The target is an IDEAL domain-containing protein from the Bacillaceae, and the sequence used here may represent a single domain of it: MENVKNHYKSLLLDYQEASRVFIETGRMSLLAYALERLEQFERKFIEAYSLEELLELQLELFPDGTLTTSEVI

The site is largely helical. It offers aromatic and aliphatic side chains, among them Tyr15, Phe22, Ile23, Met28, Leu31, Leu51, Leu55 and Leu59, together with polar and acidic ones such as Gln58, Glu39 and Glu42.

The starting design is a minibinder of 72 residues: MSEEARQVWEDARETLRDALNGKASIEDLEAARDQVARAIDANAGNPIVVRHFRFLLQDLEFVITGFERLNQ

Structure prediction before any mutation:
Amino acid sequence: MENVKNHYKSLLLDYQEASRVFIETGRMSLLAYALERLEQFERKFIEAYSLEELLELQLELFPDGTLTTSEVI
Amino acid sequence: MSEEARQVWEDARETLRDALNGKASIEDLEAARDQVARAIDANAGNPIVVRHFRFLLQDLEFVITGFERLNQ
Repeated sequence: MENVKNHYKSLLLDYQEASRVFIETGRMSLLAYALERLEQFERKFIEAYSLEELLELQLELFPDGTLTTSEVI
Repeated sequence: MSEEARQVWEDARETLRDALNGKASIEDLEAARDQVARAIDANAGNPIVVRHFRFLLQDLEFVITGFERLNQ
């Protein structure tokens, strides 16, 4: 479970960074790739557990309720 | 979480993915944003739904802003 949580955290952080790059540069391909990887993990997780457990995991990893921040722009 | 809330979440994520791959428009993103905002209001009594949908709402607005910048 710890490795699964660390992997998901890594994917979410990659998505946040790709979002920042998209806003700063207009480069969509990095964000599209990061989202694809994130969704593949999420599908496998939901199949093994549930959507509700995925959402709880998101809240555990980012308790402030934000996956991206518009303030960085 | 209700089946209706789950469907709104899944539809909005699909719209976001489609837009980033050139298969959906900024108008599709704006419709998804509005649908998620309505879902937040409809589920105000469920803090788990509200918090997760605020994540999604912020992502949608972020991408909409990015597309607007690309068109300028």

Nothing here has been tested at the bench: the structures and all effects on binding are computed predictions. Each round applies substitutions to the best binder so far, called the parent sequence, and is judged against it.

In the first round, Leu20Val/Phe55Tyr scores level with the parent sequence and is not kept. Neither the starting design nor this variant, altered in helices 1 and 3, can be placed reliably on the target, so there are no dependable contacts to compare.

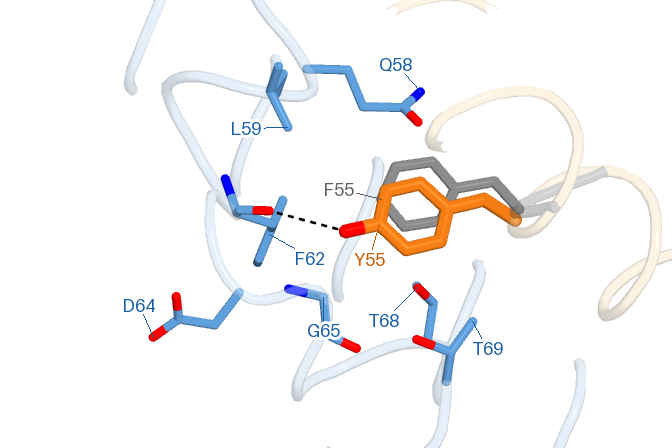
Phe55Tyr is shown with target Gln58, Leu59 and Phe62, with the old side chain in gray, the new one in orange and target residues in blue. Dashes in these pictures mark polar contacts in a single prediction; the text goes by what most predictions agree on, which may be fewer bonds.

Arg13Tyr/His52Trp, in round 2, makes no appreciable difference. Adding a large aromatic side chain to each of the same two helices leaves the binding mode unresolved, and the starting design remains the parent sequence.

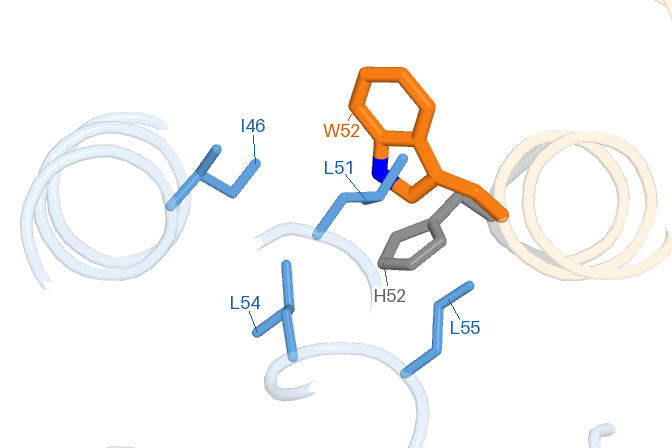
His52Trp is shown with target Ile46, Leu51, Leu54 and Leu55, with the old binder superimposed on the new pose.

Round 3 introduces Arg51Asn, which scores above the parent sequence and is carried forward. The binder now adopts a defined pose, with Asn51 of helix 3 resting against target Leu59. A short, neutral amide is plausibly easier to accommodate beside this leucine than a long, charged arginine.

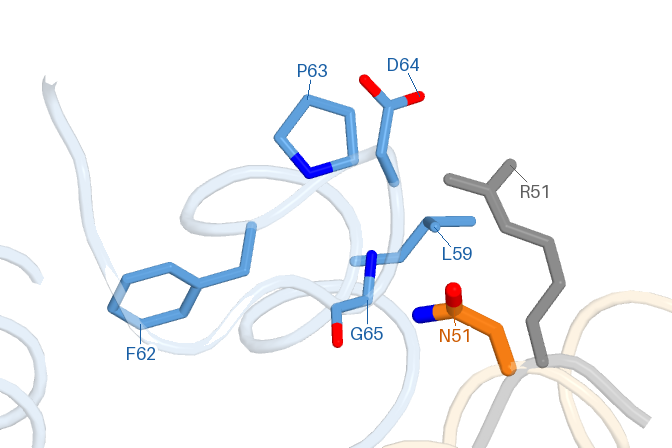
Arg51Asn is shown beside target Leu59, Phe62 and Pro63.

With His52Phe, round 4 scores above the parent sequence and replaces it. The binder's histidine lies against target Leu55 and Gln58 and hydrogen-bonds to the latter. Phenylalanine keeps both neighbours without that bond, which suggests that nonpolar packing is worth more here. Helix 1 also gains contacts: binder Trp9 meets target Ile46 and Leu51, and binder Arg13 forms a salt bridge with target Glu39.

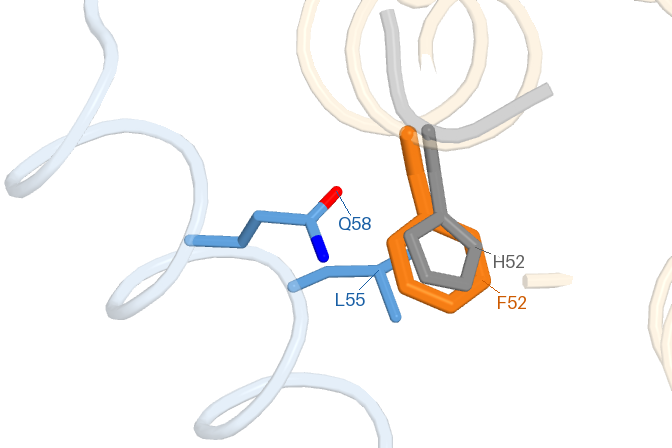
His52Phe is shown with target Leu55 and Gln58.

In round 5, Pro47Arg/Val63Thr scores above the parent sequence, and both helix 3 substitutions are retained. Where the proline has no consistent partner, Arg47 reaches target Leu59. Thr63, like the valine, only grazes target Phe22 and Leu31, and now Tyr15 as well, while binder Phe55 picks up target Thr66. The added packing may explain the gain, but neither substitution can be credited alone.

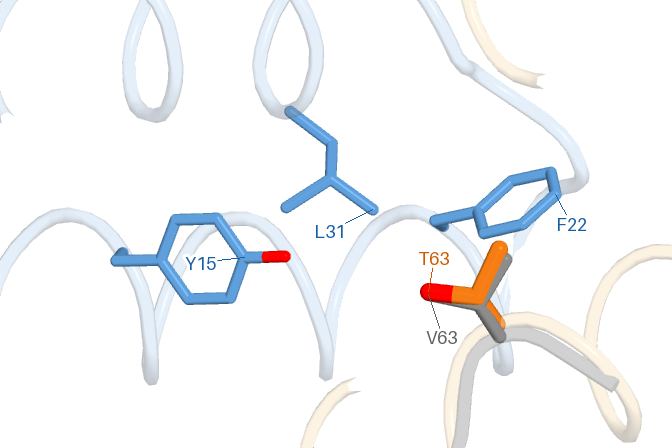
Val63Thr is shown near target Tyr15, Phe22 and Leu31.

Arg6Gly/Phe67Tyr/Arg69Glu scores far below the parent sequence in round 6 and is discarded. In the parent sequence, Arg6 contacts target Leu51, Phe67 lies on target Phe22 and Met28, and Arg69 both touches target Ile23 and hydrogen-bonds to its backbone. The variant has no reliable pose. Glycine may loosen helix 1, tyrosine brings a hydroxyl to a nonpolar patch, and glutamate cannot donate the hydrogen bond, so any of the three could contribute.

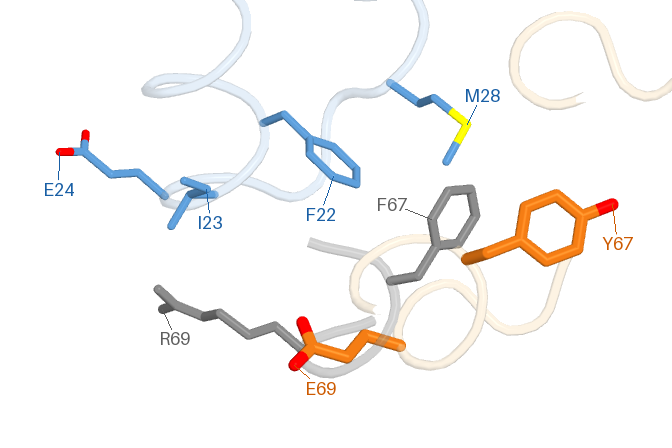
Phe67Tyr/Arg69Glu is shown with target Phe22, Ile23, Glu24 and Met28.

Round 7, Leu20Val/Phe55Ser/Arg69Lys, is on a par with the parent sequence, which stands. Val20 preserves the contacts with target Met28, Leu31 and Ala32, and Lys69 those with target Ile23. Ser55, however, merely brushes target Gln58, whereas the phenylalanine also covers target Phe62 and Gly65 to Leu67. Binder Phe62 and Thr65 lose contact with target Ser19 and Ile23, respectively. The contacts do not explain why these losses cost so little.

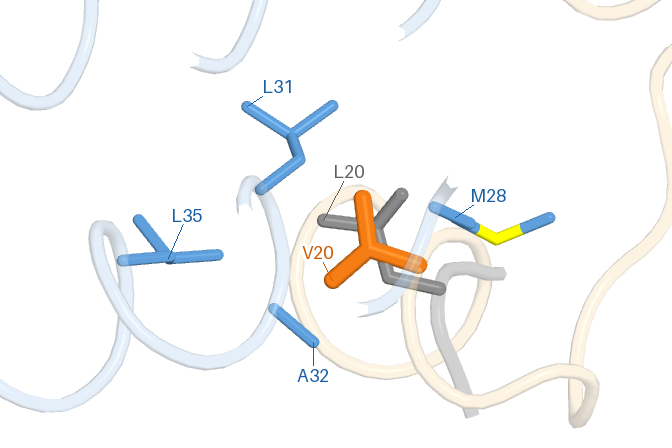
Leu20Val is shown with target Met28, Leu31, Ala32 and Leu35.

In round 8, Arg6Lys/Arg13Ala/Phe67Leu scores far below the parent sequence and is rejected. The binder can no longer be positioned with confidence. Alanine cannot make the salt bridges that binder Arg13 forms with target Glu39 and Glu42, a likely cause, although altered packing against target Leu51, Phe22 and Met28 may also matter.

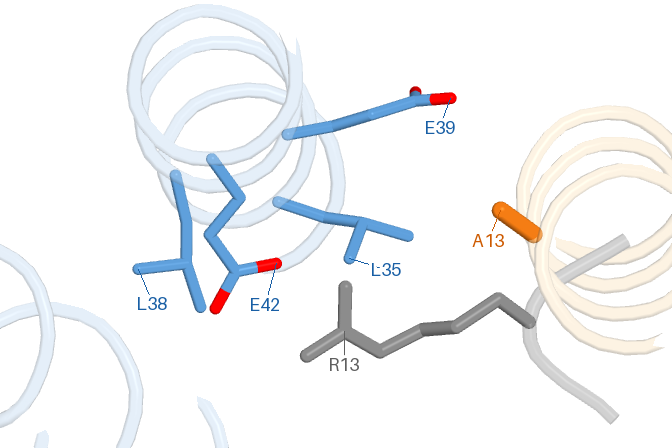
Arg13Ala is shown with target Leu35, Leu38, Glu39 and Glu42.

Phe62Thr leaves the score essentially unchanged in round 9 and is not adopted. Threonine reaches target Ser19 and Ile23 just as phenylalanine does, and binder Arg54 gains a contact with target Gly65. An aromatic ring thus appears unnecessary at this helix 3 position.

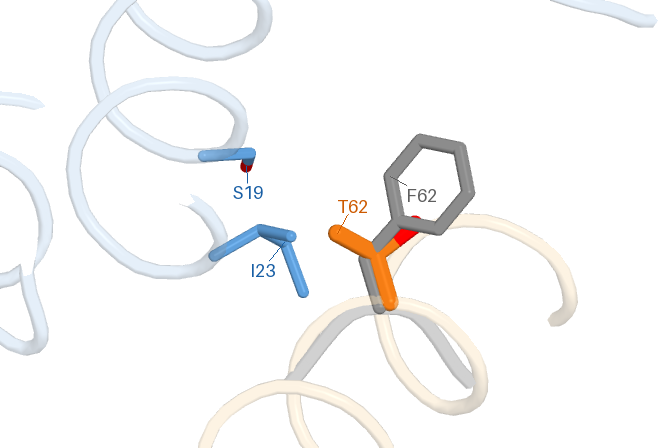
Phe62Thr is shown beside target Ser19 and Ile23.

Round 10 tests Trp9Leu, which scores about the same as the parent sequence and is set aside. The tryptophan in helix 1 rests on target Ile46 and Leu51, while leucine only skims target Leu51 and Leu55. The large ring seems to add little, despite its contacts.

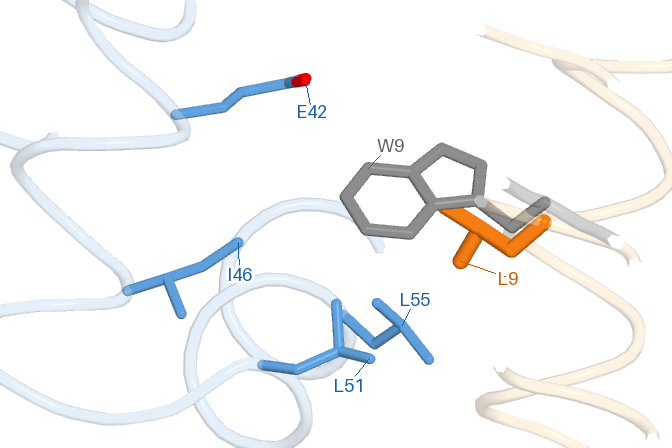
Trp9Leu is shown with target Ile46, Leu51 and Leu55.

With Asn51Gly/Phe62Tyr/Phe67Leu, round 11 scores far below the parent sequence, which is kept. Packing thins along helix 3: Gly51 scarcely reaches target Leu59, Tyr62 retains target Ile23 but loses Ser19, and Leu67 retains target Phe22 but loses Met28. Binder Phe55 also exchanges target Gly65 and Thr66 for Leu12. These losses, perhaps with a helix weakened by glycine, could account for the drop, but their shares cannot be separated.

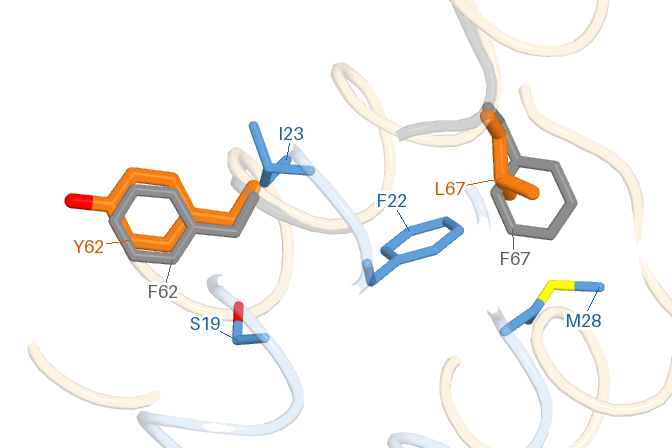
Phe62Tyr/Phe67Leu is shown with target Ser19, Phe22, Ile23 and Met28.

Arg69Lys alone, in round 12, scores level with the parent sequence and does not displace it. Either side chain lies against target Ile23 and hydrogen-bonds to its backbone, as befits two long, flexible donors.

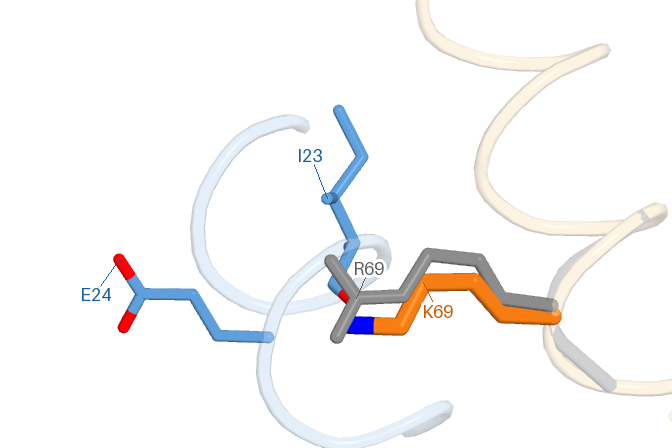
Arg69Lys is shown with target Ile23 and Glu24.

In round 13, Ile48Pro/Phe62Asp scores above the parent sequence and takes its place. Isoleucine contacts only target Leu55, whereas Pro48 also meets target Glu56 and Leu59. It lies near the start of helix 3, where a proline is generally well tolerated. Asp62 keeps target Ile23 but gives up Ser19. The broader contact of the proline is a plausible source of the gain, though it is not tested separately.

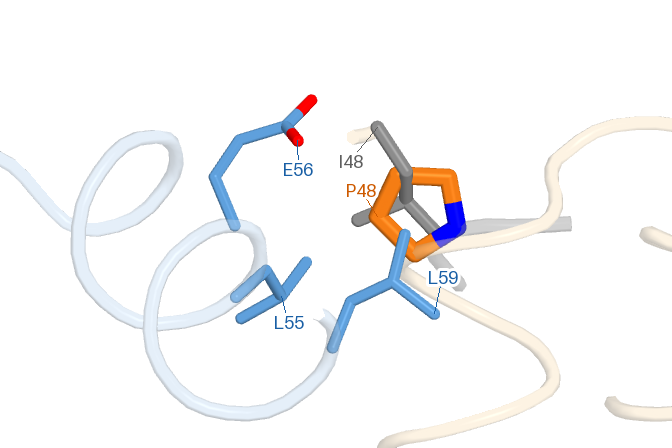
Ile48Pro is shown with target Leu55, Glu56 and Leu59.

Met1Gln/Arg17Glu/Ala19Arg, in round 14, scores far below the parent sequence and is dropped. Before the change, binder Met1 lies on target Leu51 and Leu55 and bonds through its backbone to target Glu52. Binder Arg17 contacts target Leu35 and forms a salt bridge with Glu39, while binder Ala19 just reaches target Met28. No dependable pose survives. Placing a glutamate opposite target Glu39 is expected to be repulsive, although the other substitutions may share the blame.

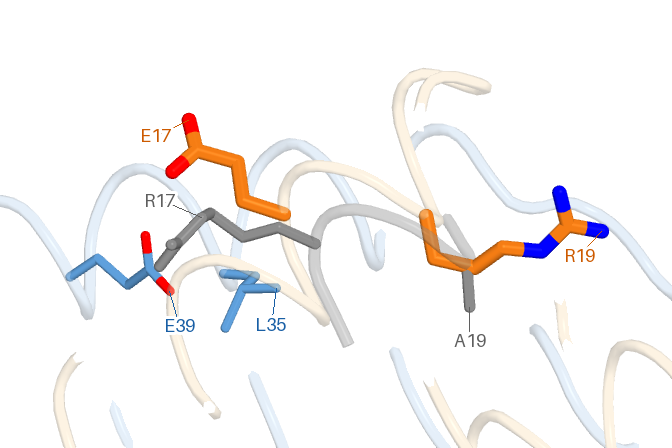
Arg17Glu/Ala19Arg is shown with target Leu35 and Glu39.

Round 15 brings Arg13Ala/Thr65Val, which scores far below the parent sequence and is not retained. The pose again becomes uncertain. Valine is similar in size to binder Thr65, which touches target Ile23, whereas alanine removes the charge that pairs with target Glu39 and Glu42. Both variants containing Arg13Ala fare badly, which implicates these salt bridges without isolating them.

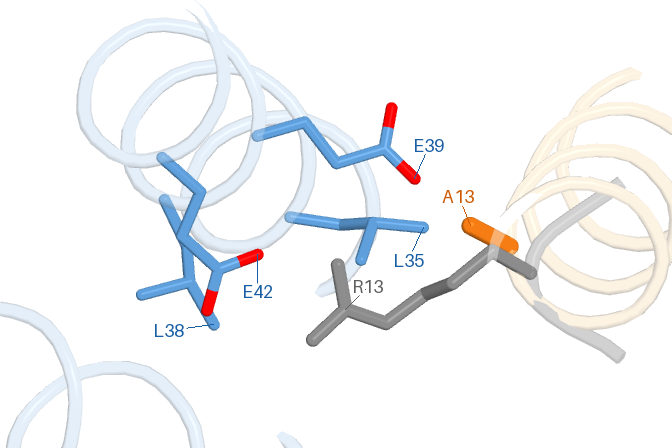
Arg13Ala is shown near target Glu39 and Glu42.

Arg69Lys returns in round 16 and scores much like the parent sequence, which stays in place. Here the arginine only rests against target Ile23, and lysine adds a hydrogen bond to that residue's backbone. The extra modelled bond brings no evident benefit.

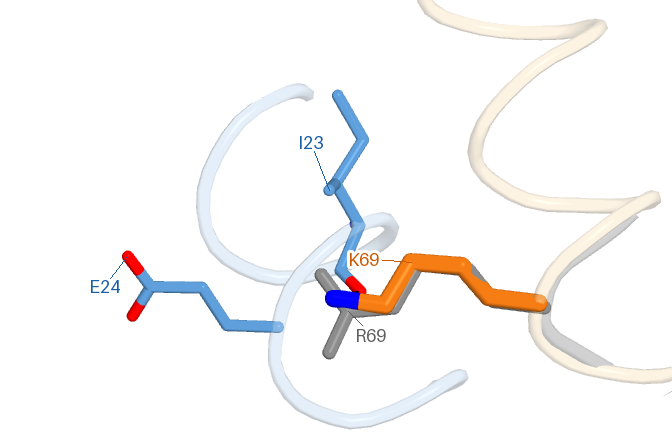
Arg69Lys is shown beside target Ile23 and Glu24.

In round 17, Phe67Leu has no clear effect on the score and is not kept. Leucine holds target Phe22 but loses Met28, while binder Leu16 and Leu20 gain possibly compensating contacts with target Leu35. This substitution alone is therefore unlikely to explain rounds 8 and 11, although the parent sequence has since changed.

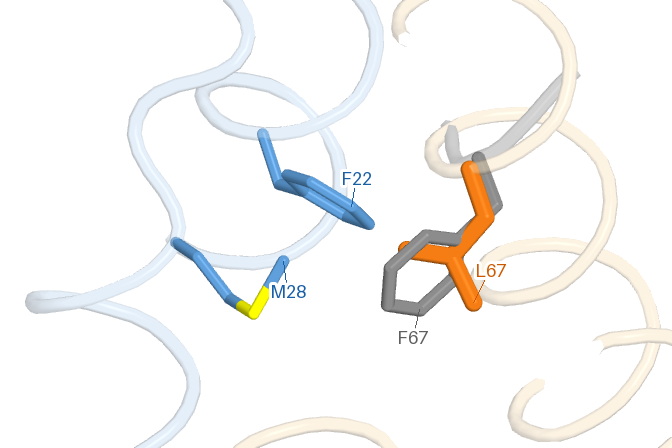
Phe67Leu is shown with target Phe22 and Met28.

Trp9Leu/Asp59Ser/Arg69Lys scores above the parent sequence in round 18 and is adopted. Leu9 loses target Ile46 and only grazes Leu51, Ser59 contacts target Tyr15 as the aspartate does, and Lys69 adds the hydrogen bond to the backbone of target Ile23. Binder Phe52 gains target Leu54, and binder Phe55 moves from target Phe62 and Gly65 to Leu12 and Tyr15. Since the other two substitutions are neutral singly, removing a charge beside target Tyr15 is the likeliest explanation, but a joint effect remains possible.

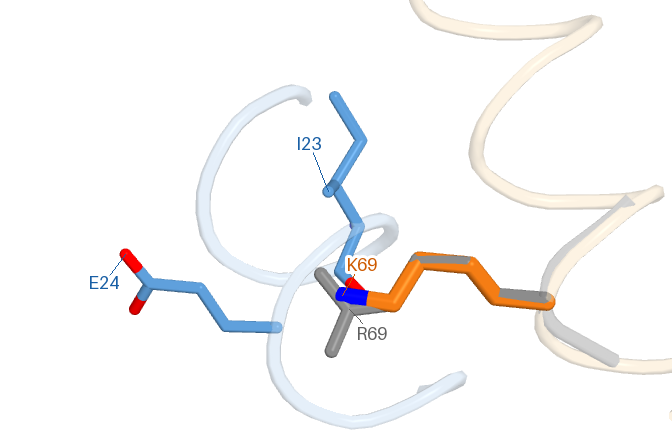
Arg69Lys is shown near target Ile23 and Glu24.

This variant is the best overall. It carries Trp9Leu/Pro47Arg/Ile48Pro/Arg51Asn/His52Phe/Asp59Ser/Phe62Asp/Val63Thr/Arg69Lys, has a confidently predicted interface and scores far above the starting design: MSEEARQVLEDARETLRDALNGKASIEDLEAARDQVARAIDANAGNRPVVNFFRFLLQSLEDTITGFEKLNQ

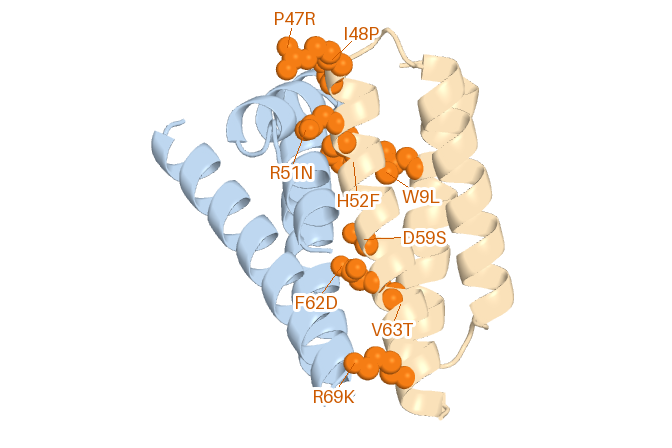
The final complex is shown with the target in pale blue, the binder in pale orange and the side chains that differ from the start as orange spheres.

Taken together, the predictions favor a binder that engages this target through two helices. On helix 1, they favor arginines at positions 13 and 17 facing the acidic patch of target Glu39 and Glu42, and an aliphatic residue at 20 against target Met28, Leu31 and Ala32. Binder Met1 and Arg6 cover target Leu51. On helix 3, they favor asparagine at 51 and phenylalanine at 52, each supported by a single substitution, on the surface around target Leu55 and Leu59. Proline at 48 and a small, neutral residue at 59 are favored too, though only tested in combination.

Further along the binder, Thr65 and either arginine or lysine at 69 meet target Ile23, while Leu70 and either phenylalanine or leucine at 67 cover target Phe22. Binder positions 9, 55 and 62 tolerate smaller side chains despite their contacts. The changes to avoid, with the caveat that each comes alongside others, are removing or reversing the positive charge opposite the target's glutamates, placing glycine at helical contact positions, and bringing a hydroxyl at binder position 67 together with an acid at 69.